The binder covered a helical patch on a hemerythrin-like domain-containing protein from Betaproteobacteria, where nonpolar side chains lay among glutamines, glutamates and arginines. The binder was a nanobody, numbered here sequentially along its chain, as is the target. All structures and binding effects came from computation rather than measurement.

Target sequence: MSALTWNEALAVDQPHIDATHREFVQLLGGVEAALESALEGDTATLGRALDDFITHSEAHFAQEDAWMLRVGFGAGHCHGTEHAQVLELMHEVRRRLQAQGDVQVVRQLVPALAQWFPIHAGSLDAGLAEAMRARGFDPDTGQMLKPPEAD

Starting nanobody: QVQLQESGGGLVQAGGSLRLSCAASGRISIFIPYGWFRQAPGKEREFVAAIVLSPGSIKYVDSVKGRFTISRDNSKNTVYLEMNSLKPEDTAVYYCGADPVPVENLADPNNYNYWGQGTQVTVSS

Predicted structure:
């Protein structure tokens, strides 16, 4: 049983965010699937799955952080703080896998993120998606119908 | 990266109450497990209670269940241990431990890489 599977309650009704969030769920599932063979001694597959997931998450969070600024949120917003905390966790887990072969710490990452992600998406990413709709922000072109006021 | 400072210890009569605090600084997140451990003279450090918010879990050693409550105030980056119905056998130095990643066994002190200096709890009869 997967710790996190996509369902429509996770959608924030912004196509770019929802597509990236589906990929997040899929890649976390890929890490979870790779744990079975790693517990039997094949940690190379787990390392690649974890690297793919981290690389995706870095780009995912960076894009959302940039959109937050475009639509008028401050650079110190708690959304970006949560992203930084999750990346720090992921980087430490990767370090322990690489340095110590610590498969168990990777196994514990999965339920931690599976619990965190729906709460984060349903609150902070939903707020971003609503702000993007309210501003008429088009992520494909970077154009915005209602830019934030300068002051 | 994680710095811990315990406080709230002291001398109390059996049946009394104390509240221990563990103030955390540095990198703080909902993923960090915090544990309370205690050590009496000549004994090994033993598990008392632990909390992690994601994945959500609280654990107690059997001898304190129903008497002690662990909690966490994220806004103050502080973990508390409310100790009620204290007994002389609760006398020990109480330590707060933490780790930057979730751990499988919250009760295993070897899973905690950061420790405070400890606070003395003395329960007189």
């Amino acid at each position: 049983m997967s710790a996190l599977t996509w369902n429509e309650a996770l959608a924030v009704d912004q196509p770019h965010i929802d597509a990236t969030h589906r990929e997040f769920v899929q890649l976390l599932g890929g890490v979870e699937a790779a744990l079975e063979s790693a517990l039997e001694g094949d940690t190379a597959t787990l390392g690649r799955a974890l690297d793919d997931f981290i690389t995706h998450s870095e780009a995912h969070f960076a894009q959302e952080d940039a959109w937050m600024l475009r639509v008028g949120f401050g650079a110190g917003h708690c959304h970006g703080t949560e992203h930084a905390q999750v990346l720090e966790l992921m980087h430490e887990v990767r370090r322990r896998l690489q340095a110590q072969g610590d498969v168990q710490v990777v196994r514990q990452l999965v339920p931690a993120l599976a619990q965190w992600f729906p709460i984060h998406a349903g609150s902070l990413d939903a707020g971003l998606a609503e702000a993007m709709r309210a501003r008429g922000f088009d992520p494909d072109t970077g154009q915005m119908l209602k830019p934030p006021e300068a002051d | 990266q994680v710095q811990l400072q315990e406080s709230g210890g002291g001398l109390v009569q059996a049946g009394g109450s104390l509240r221990l605090s563990c103030a955390a600084s540095g990198r703080i997140s909902i993923f960090i497990p915090y544990g309370w451990f205690r050590q009496a003279p000549g004994k090994e450090r033993e598990f008392v209670a632990a909390i992690v918010l994601s994945p959500g879990s609280i654990k107690y050693v059997d001898s304190v269940k129903g008497r002690f409550t662990i909690s966490r105030d994220n806004s103050k980056n502080t973990v508390y241990l409310e100790m009620n119905s204290l007994k002389p056998e609760d006398t020990a130095v109480y330590y707060c431990g933490a780790d930057p990643v979730p751990v499988e066994n919250l009760a295993d002190p070897n899973n905690y890489n950061y420790w405070g200096q400890g606070t003395q709890v003395t329960v007189s009869s």

All three binding loops reached this patch in the starting model. In CDR1, Arg27 formed a salt bridge with target Glu88, and Phe31 lay against a nonpolar cluster. CDR2 met target Pro111, Ala112 and Gln115. In CDR3, Val101 rested on a second nonpolar cluster, while Asp99 and Glu104 paired with target Arg96 and Arg107. Each variant was compared with the parent sequence, meaning the best design up to that point.

Leucine in place of Arg27, together with alanine in place of Pro55, was predicted to render the binder far less potent at binding the target. Arg27 had both lain against target Glu88 and paired with its charge, and Pro55 had rested on target Pro111 and Ala112. The variant could not be placed reliably on the target. Losing either the charge pair or the rigid proline ring might have been responsible, and neither replacement was kept.

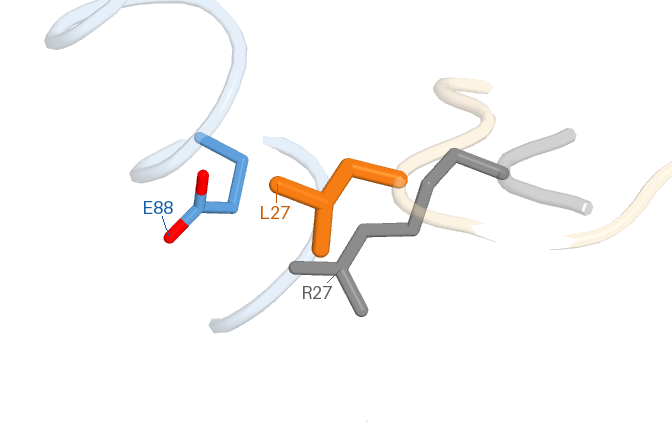
Leucine in place of Arg27 near target Glu88, with the old side chain gray, the new one orange and target residues blue. Only one of the repeated predictions is pictured each time, with dashes for its possible hydrogen bonds; the discussion ignores those that don't recur across predictions.

The variant with valine in place of Ile30 was predicted to bind the target worse. This CDR1 isoleucine had only grazed target Trp116, yet shortening it by one carbon left the binding arrangement uncertain. So light a contact did not explain the loss, and Ile30 stayed.

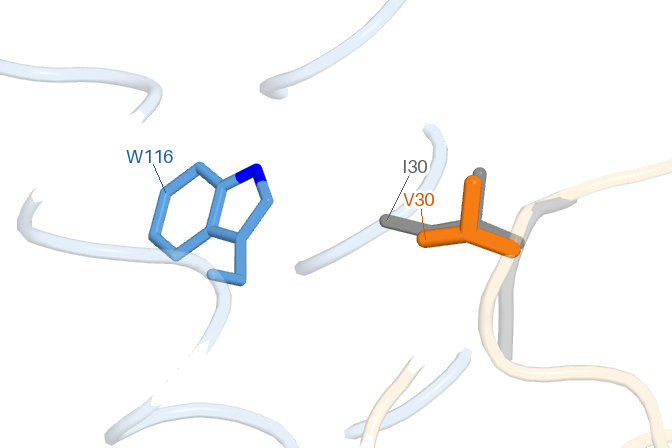
Valine in place of Ile30, with target Trp116.

The computed consequence of leucine in place of Pro100 was strengthened binding. The CDR3 proline had merely brushed target Leu89, Glu92 and Arg96, whereas leucine settled against Glu92, plausibly because it could reach the nonpolar stem of that side chain. Elsewhere, binder Phe31 gained contact with target Gln85 and binder Pro55 with target Gln115. In exchange, Phe31 lost its packing on target Ala112, and hydrogen bonds from binder Ile28 to target Gln85 and binder Ser54 to target Ala112 disappeared. This variant became the parent sequence.

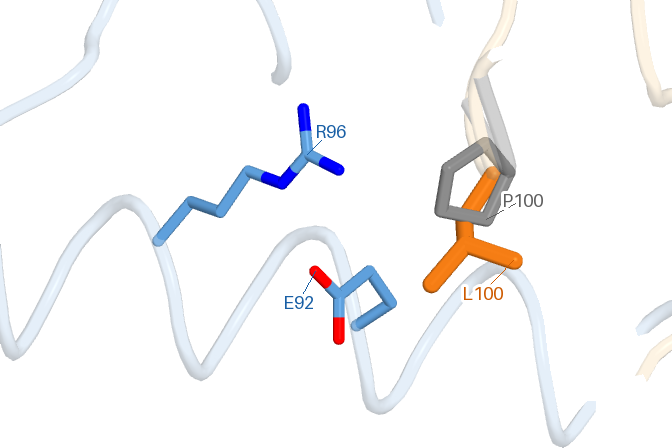
Leucine in place of Pro100, with target Glu92 and Arg96.

With asparagine in place of Leu100, binding to the target was presumably much reduced, as the model no longer gave a trustworthy complex. Asparagine is close to leucine in shape but polar, which suggested that the contact with target Glu92 benefited from a hydrocarbon surface. Leu100 was retained.

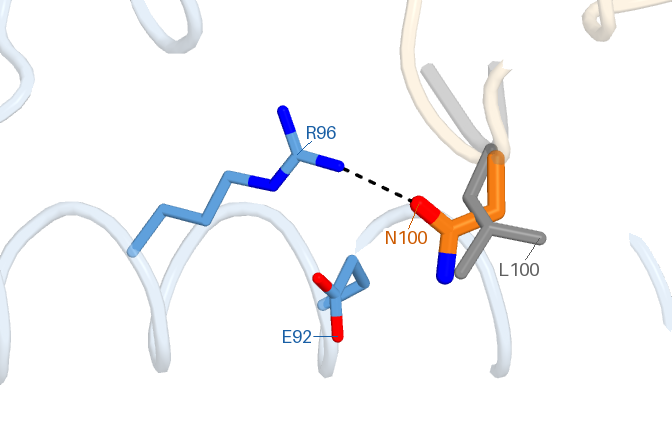
Asparagine in place of Leu100, with target Glu92 and Arg96.

For this binder, threonine in place of Ile28 was predicted to help binding. Both side chains made only glancing contact with target Gln85, and binder Phe31 actually lost its packing on that residue, so the contacts did not account for the gain. A small polar residue may simply have suited this edge of CDR1. Thr28 joined the parent sequence.

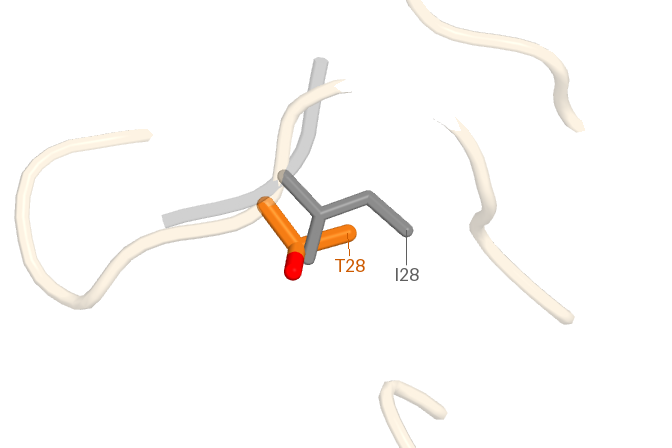
Threonine in place of Ile28, with no target residue near enough to be drawn.

Leucine in place of Asn113 rendered the binder neither more nor less potent in the prediction. At this CDR3 position, polar and nonpolar side chains alike just skimmed target Arg96, probably too lightly for their chemistry to matter. The parent sequence was unchanged.

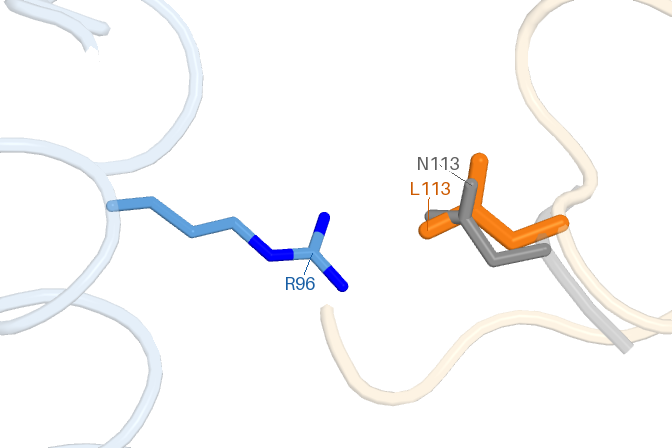
Leucine in place of Asn113, with target Arg96.

The variant with lysine in place of Glu104 was expected to bind the target worse. In this parent's model the glutamate only brushed target Gln104 and Gln108, and lysine did the same, so no lost contact explained the result. However, Glu104 had paired with target Arg107 in the starting model, and a positive charge near that arginine may have been unwelcome. Glu104 remained.

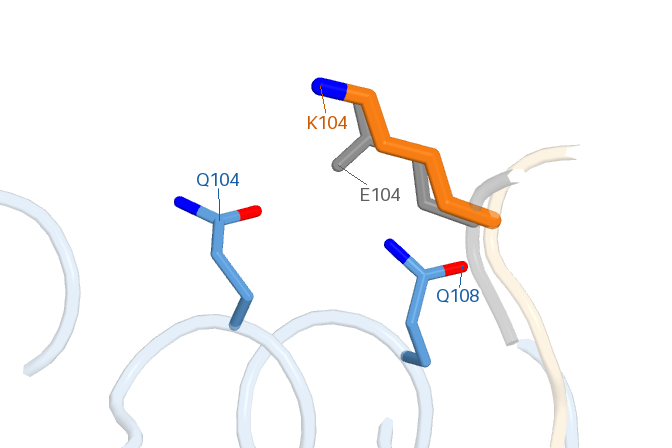
Lysine in place of binder Glu104, with target Gln104 and Gln108.

The modelled consequence of glutamate in place of Leu100 was weakened binding. Where leucine had rested on target Glu92, the replacement brought two negative charges close together. Their repulsion probably outweighed a new contact between binder Pro102 and target Gln108. Charge could not be the whole story at this position, since neutral asparagine had also fared poorly. Leucine again stayed.

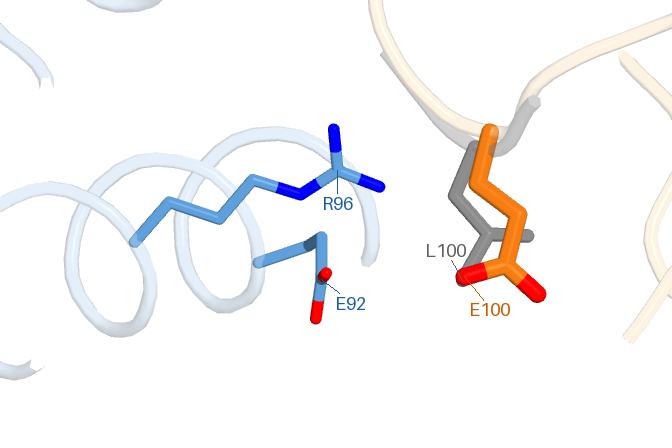
Glutamate in place of Leu100, with target Glu92 and Arg96.

With glutamine in place of Gly56 and glutamine in place of Val103, predicted binding to the target was greatly enhanced. In CDR2, Gly56 had hardly reached target Gln115, whereas Gln56 hydrogen-bonded to it through the backbone. Binder Leu53 regained its own backbone bond to Gln115, and binder Pro55 settled onto target Pro111. In CDR3, Val103 had grazed target Gln108, and the longer Gln103 also brushed target Arg96 and Val105. Because the new hydrogen bonds came from the backbone, a better-seated CDR2 was a plausible explanation, but neither replacement could be credited alone. Both entered the parent sequence.

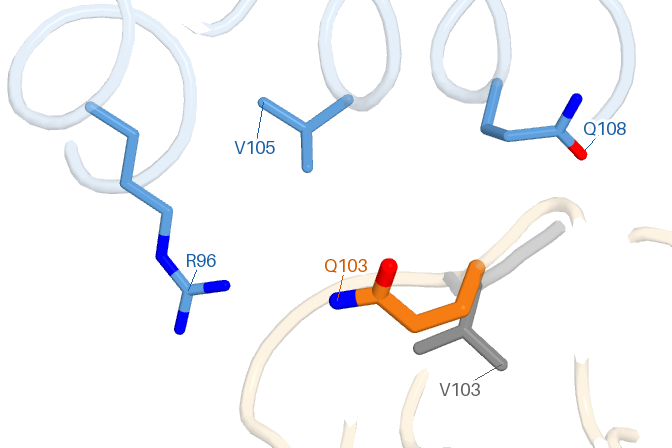
Glutamine in place of Val103, with target Arg96, Val105 and Gln108.

For this binder, tyrosine in place of Phe31 was predicted to hinder binding severely. Phenylalanine had nestled against target Val86, Leu89, Ala112, Leu113 and Trp116, and tyrosine kept all of these except Trp116. Its added hydroxyl probably fitted poorly in so nonpolar a site, where it would be costly to strip of water. Binder Gln103 gained a hydrogen bond to target Gln104, and binder Glu104 came to rest on the same residue, but these did not compensate. Phe31 was kept.

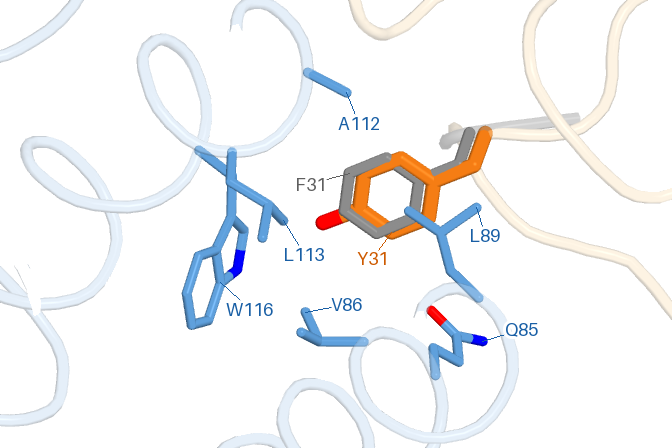
Tyrosine in place of Phe31, with target Gln85, Val86, Leu89, Ala112, Leu113 and Trp116.

Proline in place of Leu100, restoring the original residue, was computed to render the binder far less potent. The packing on target Glu92 gave way to faint contacts with target Leu89, Glu92 and Arg96, and neighboring binder Val101 lost its hold on Arg96. Leucine thus appeared to support the adjacent part of CDR3 as well as making its own contact, and it stayed.

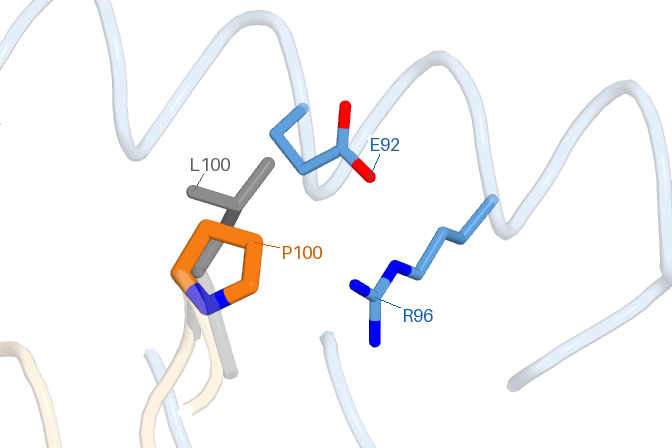
Proline in place of Leu100, with target Glu92 and Arg96.

The variant with glutamine in place of Val101 and lysine in place of Glu104 was predicted to bind the target much worse. Val101 had sat among target Leu89, Glu92, Val93, Arg96 and Val105, while in this parent Glu104 formed a salt bridge with target Arg107 and lay against Gln108. No dependable complex emerged. A longer polar side chain in a largely nonpolar site and a reversed charge were both plausible causes. Lysine had already been unfavorable alone, so the share due to glutamine was unknown. Both were discarded.

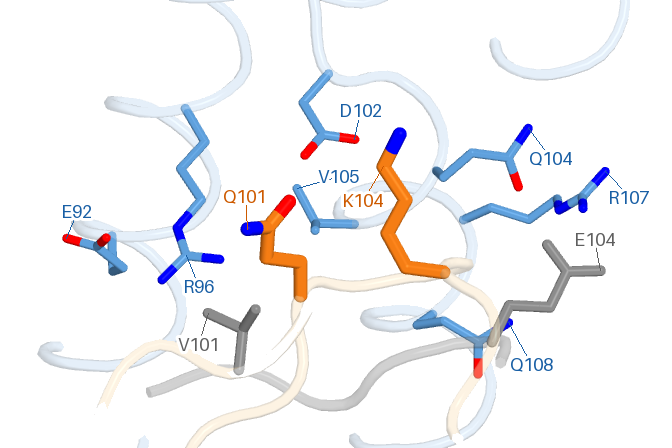
Glutamine in place of Val101 and lysine in place of Glu104, overlaid on the parent's pose, with target Glu92, Arg96, Asp102, Gln104, Val105, Arg107 and Gln108.

The predicted consequence of isoleucine in place of Arg27 was greatly weakened binding. Arginine had lain against target Glu88, though without a salt bridge in this parent, and isoleucine made no lasting contact with the target. Binder Thr28 also traded its backbone hydrogen bond to target Gln85 for one from its side chain. As the earlier leucine pairing had hinted, a shorter nonpolar residue seemed to lack the reach or charge that suited Glu88. Arg27 was retained.

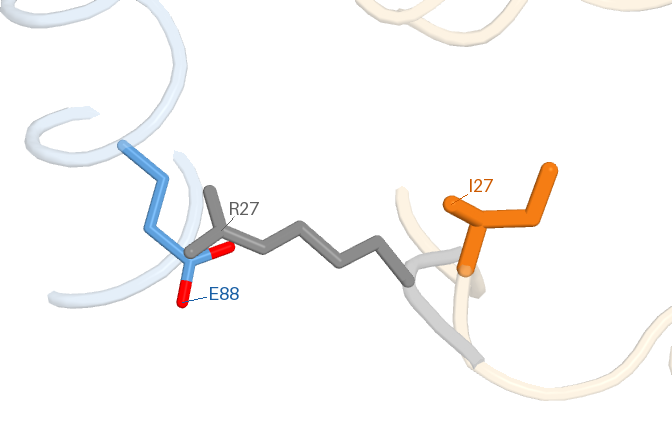
Isoleucine in place of Arg27, with target Glu88.

With glutamine in place of Asn113, binding to the target was presumably maintained, the prediction being about level with the parent's. The longer amide still only skimmed target Arg96, consistent with a tolerant position at the rim of the interface. Asn113 stayed.

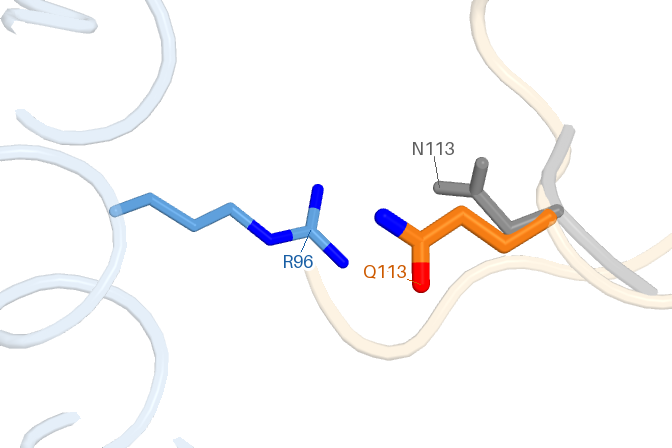
Glutamine in place of Asn113, with target Arg96.

For this binder, threonine in place of Val101 combined with glutamate in place of Pro102 was expected to hinder binding greatly. Val101 had been tucked against target Leu89, Val93, Val105 and their charged neighbors, whereas Pro102 only grazed target Leu89, Gln108 and Ala112. The variant had no convincing position on the target. Threonine has valine's shape but carries a hydroxyl, and removing proline may have loosened the loop, though these effects could not be separated. Neither replacement was adopted.

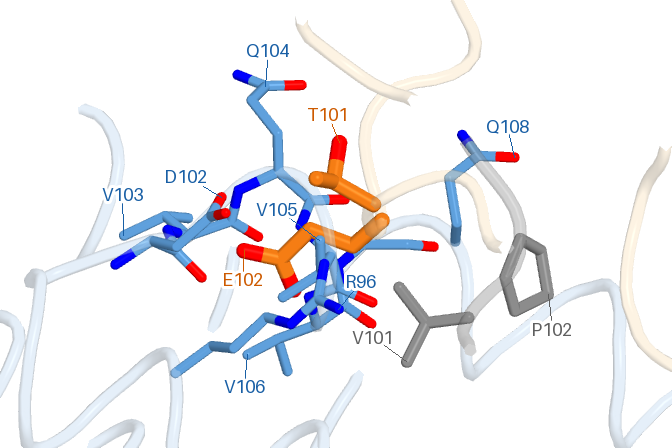
Threonine in place of Val101 and glutamate in place of Pro102, overlaid on the parent's pose, with target Arg96, Asp102, Val103, Gln104, Val105, Val106, Arg107 and Gln108.

The best design overall carried Thr28, Gln56, Leu100 and Gln103. It was predicted to bind far better than the starting nanobody, with a confidently modelled interface.

Final nanobody: QVQLQESGGGLVQAGGSLRLSCAASGRTSIFIPYGWFRQAPGKEREFVAAIVLSPQSIKYVDSVKGRFTISRDNSKNTVYLEMNSLKPEDTAVYYCGADLVPQENLADPNNYNYWGQGTQVTVSS

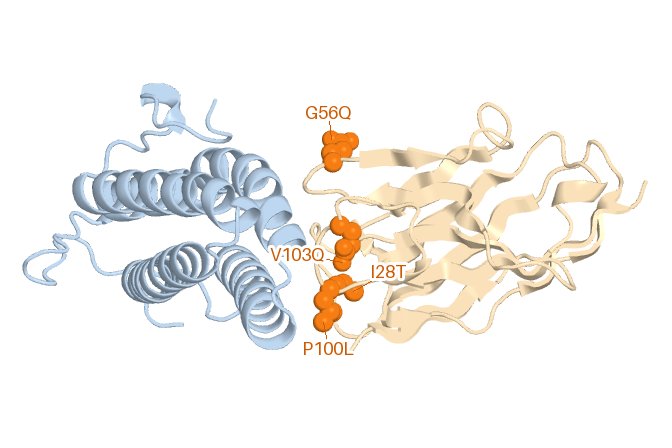
The final complex, with the target pale blue, the binder pale orange and side chains that differ from the start as orange spheres.

The predictions favored a binder with nonpolar side chains at the center: Phe31 against target Val86, Leu89, Ala112, Leu113 and Trp116, Val101 against target Leu89, Val93 and Val105, and Leu100 on target Glu92. Around these they favored complementary charges, with binder Arg27 beside target Glu88, Asp99 paired with target Arg96, and Glu104 with target Arg107, although Asp99 was never varied. They also favored Thr28, whose backbone bonded to target Gln85, and the glutamine pair at binder positions 56 and 103. With that pair present, CDR2 bonded to target Gln115 and Ala112, and Pro55 rested on target Pro111 and Ala112.

Binder position 113 accepted both replacements tried. The changes to avoid, according to the predictions, were a hydroxyl on Phe31, a shorter side chain at Ile30, an aliphatic residue in place of Arg27, a positive charge in place of Glu104, and proline, asparagine or glutamate in place of Leu100. Polar replacements for Val101 also looked unfavorable, though they were only tried alongside other changes.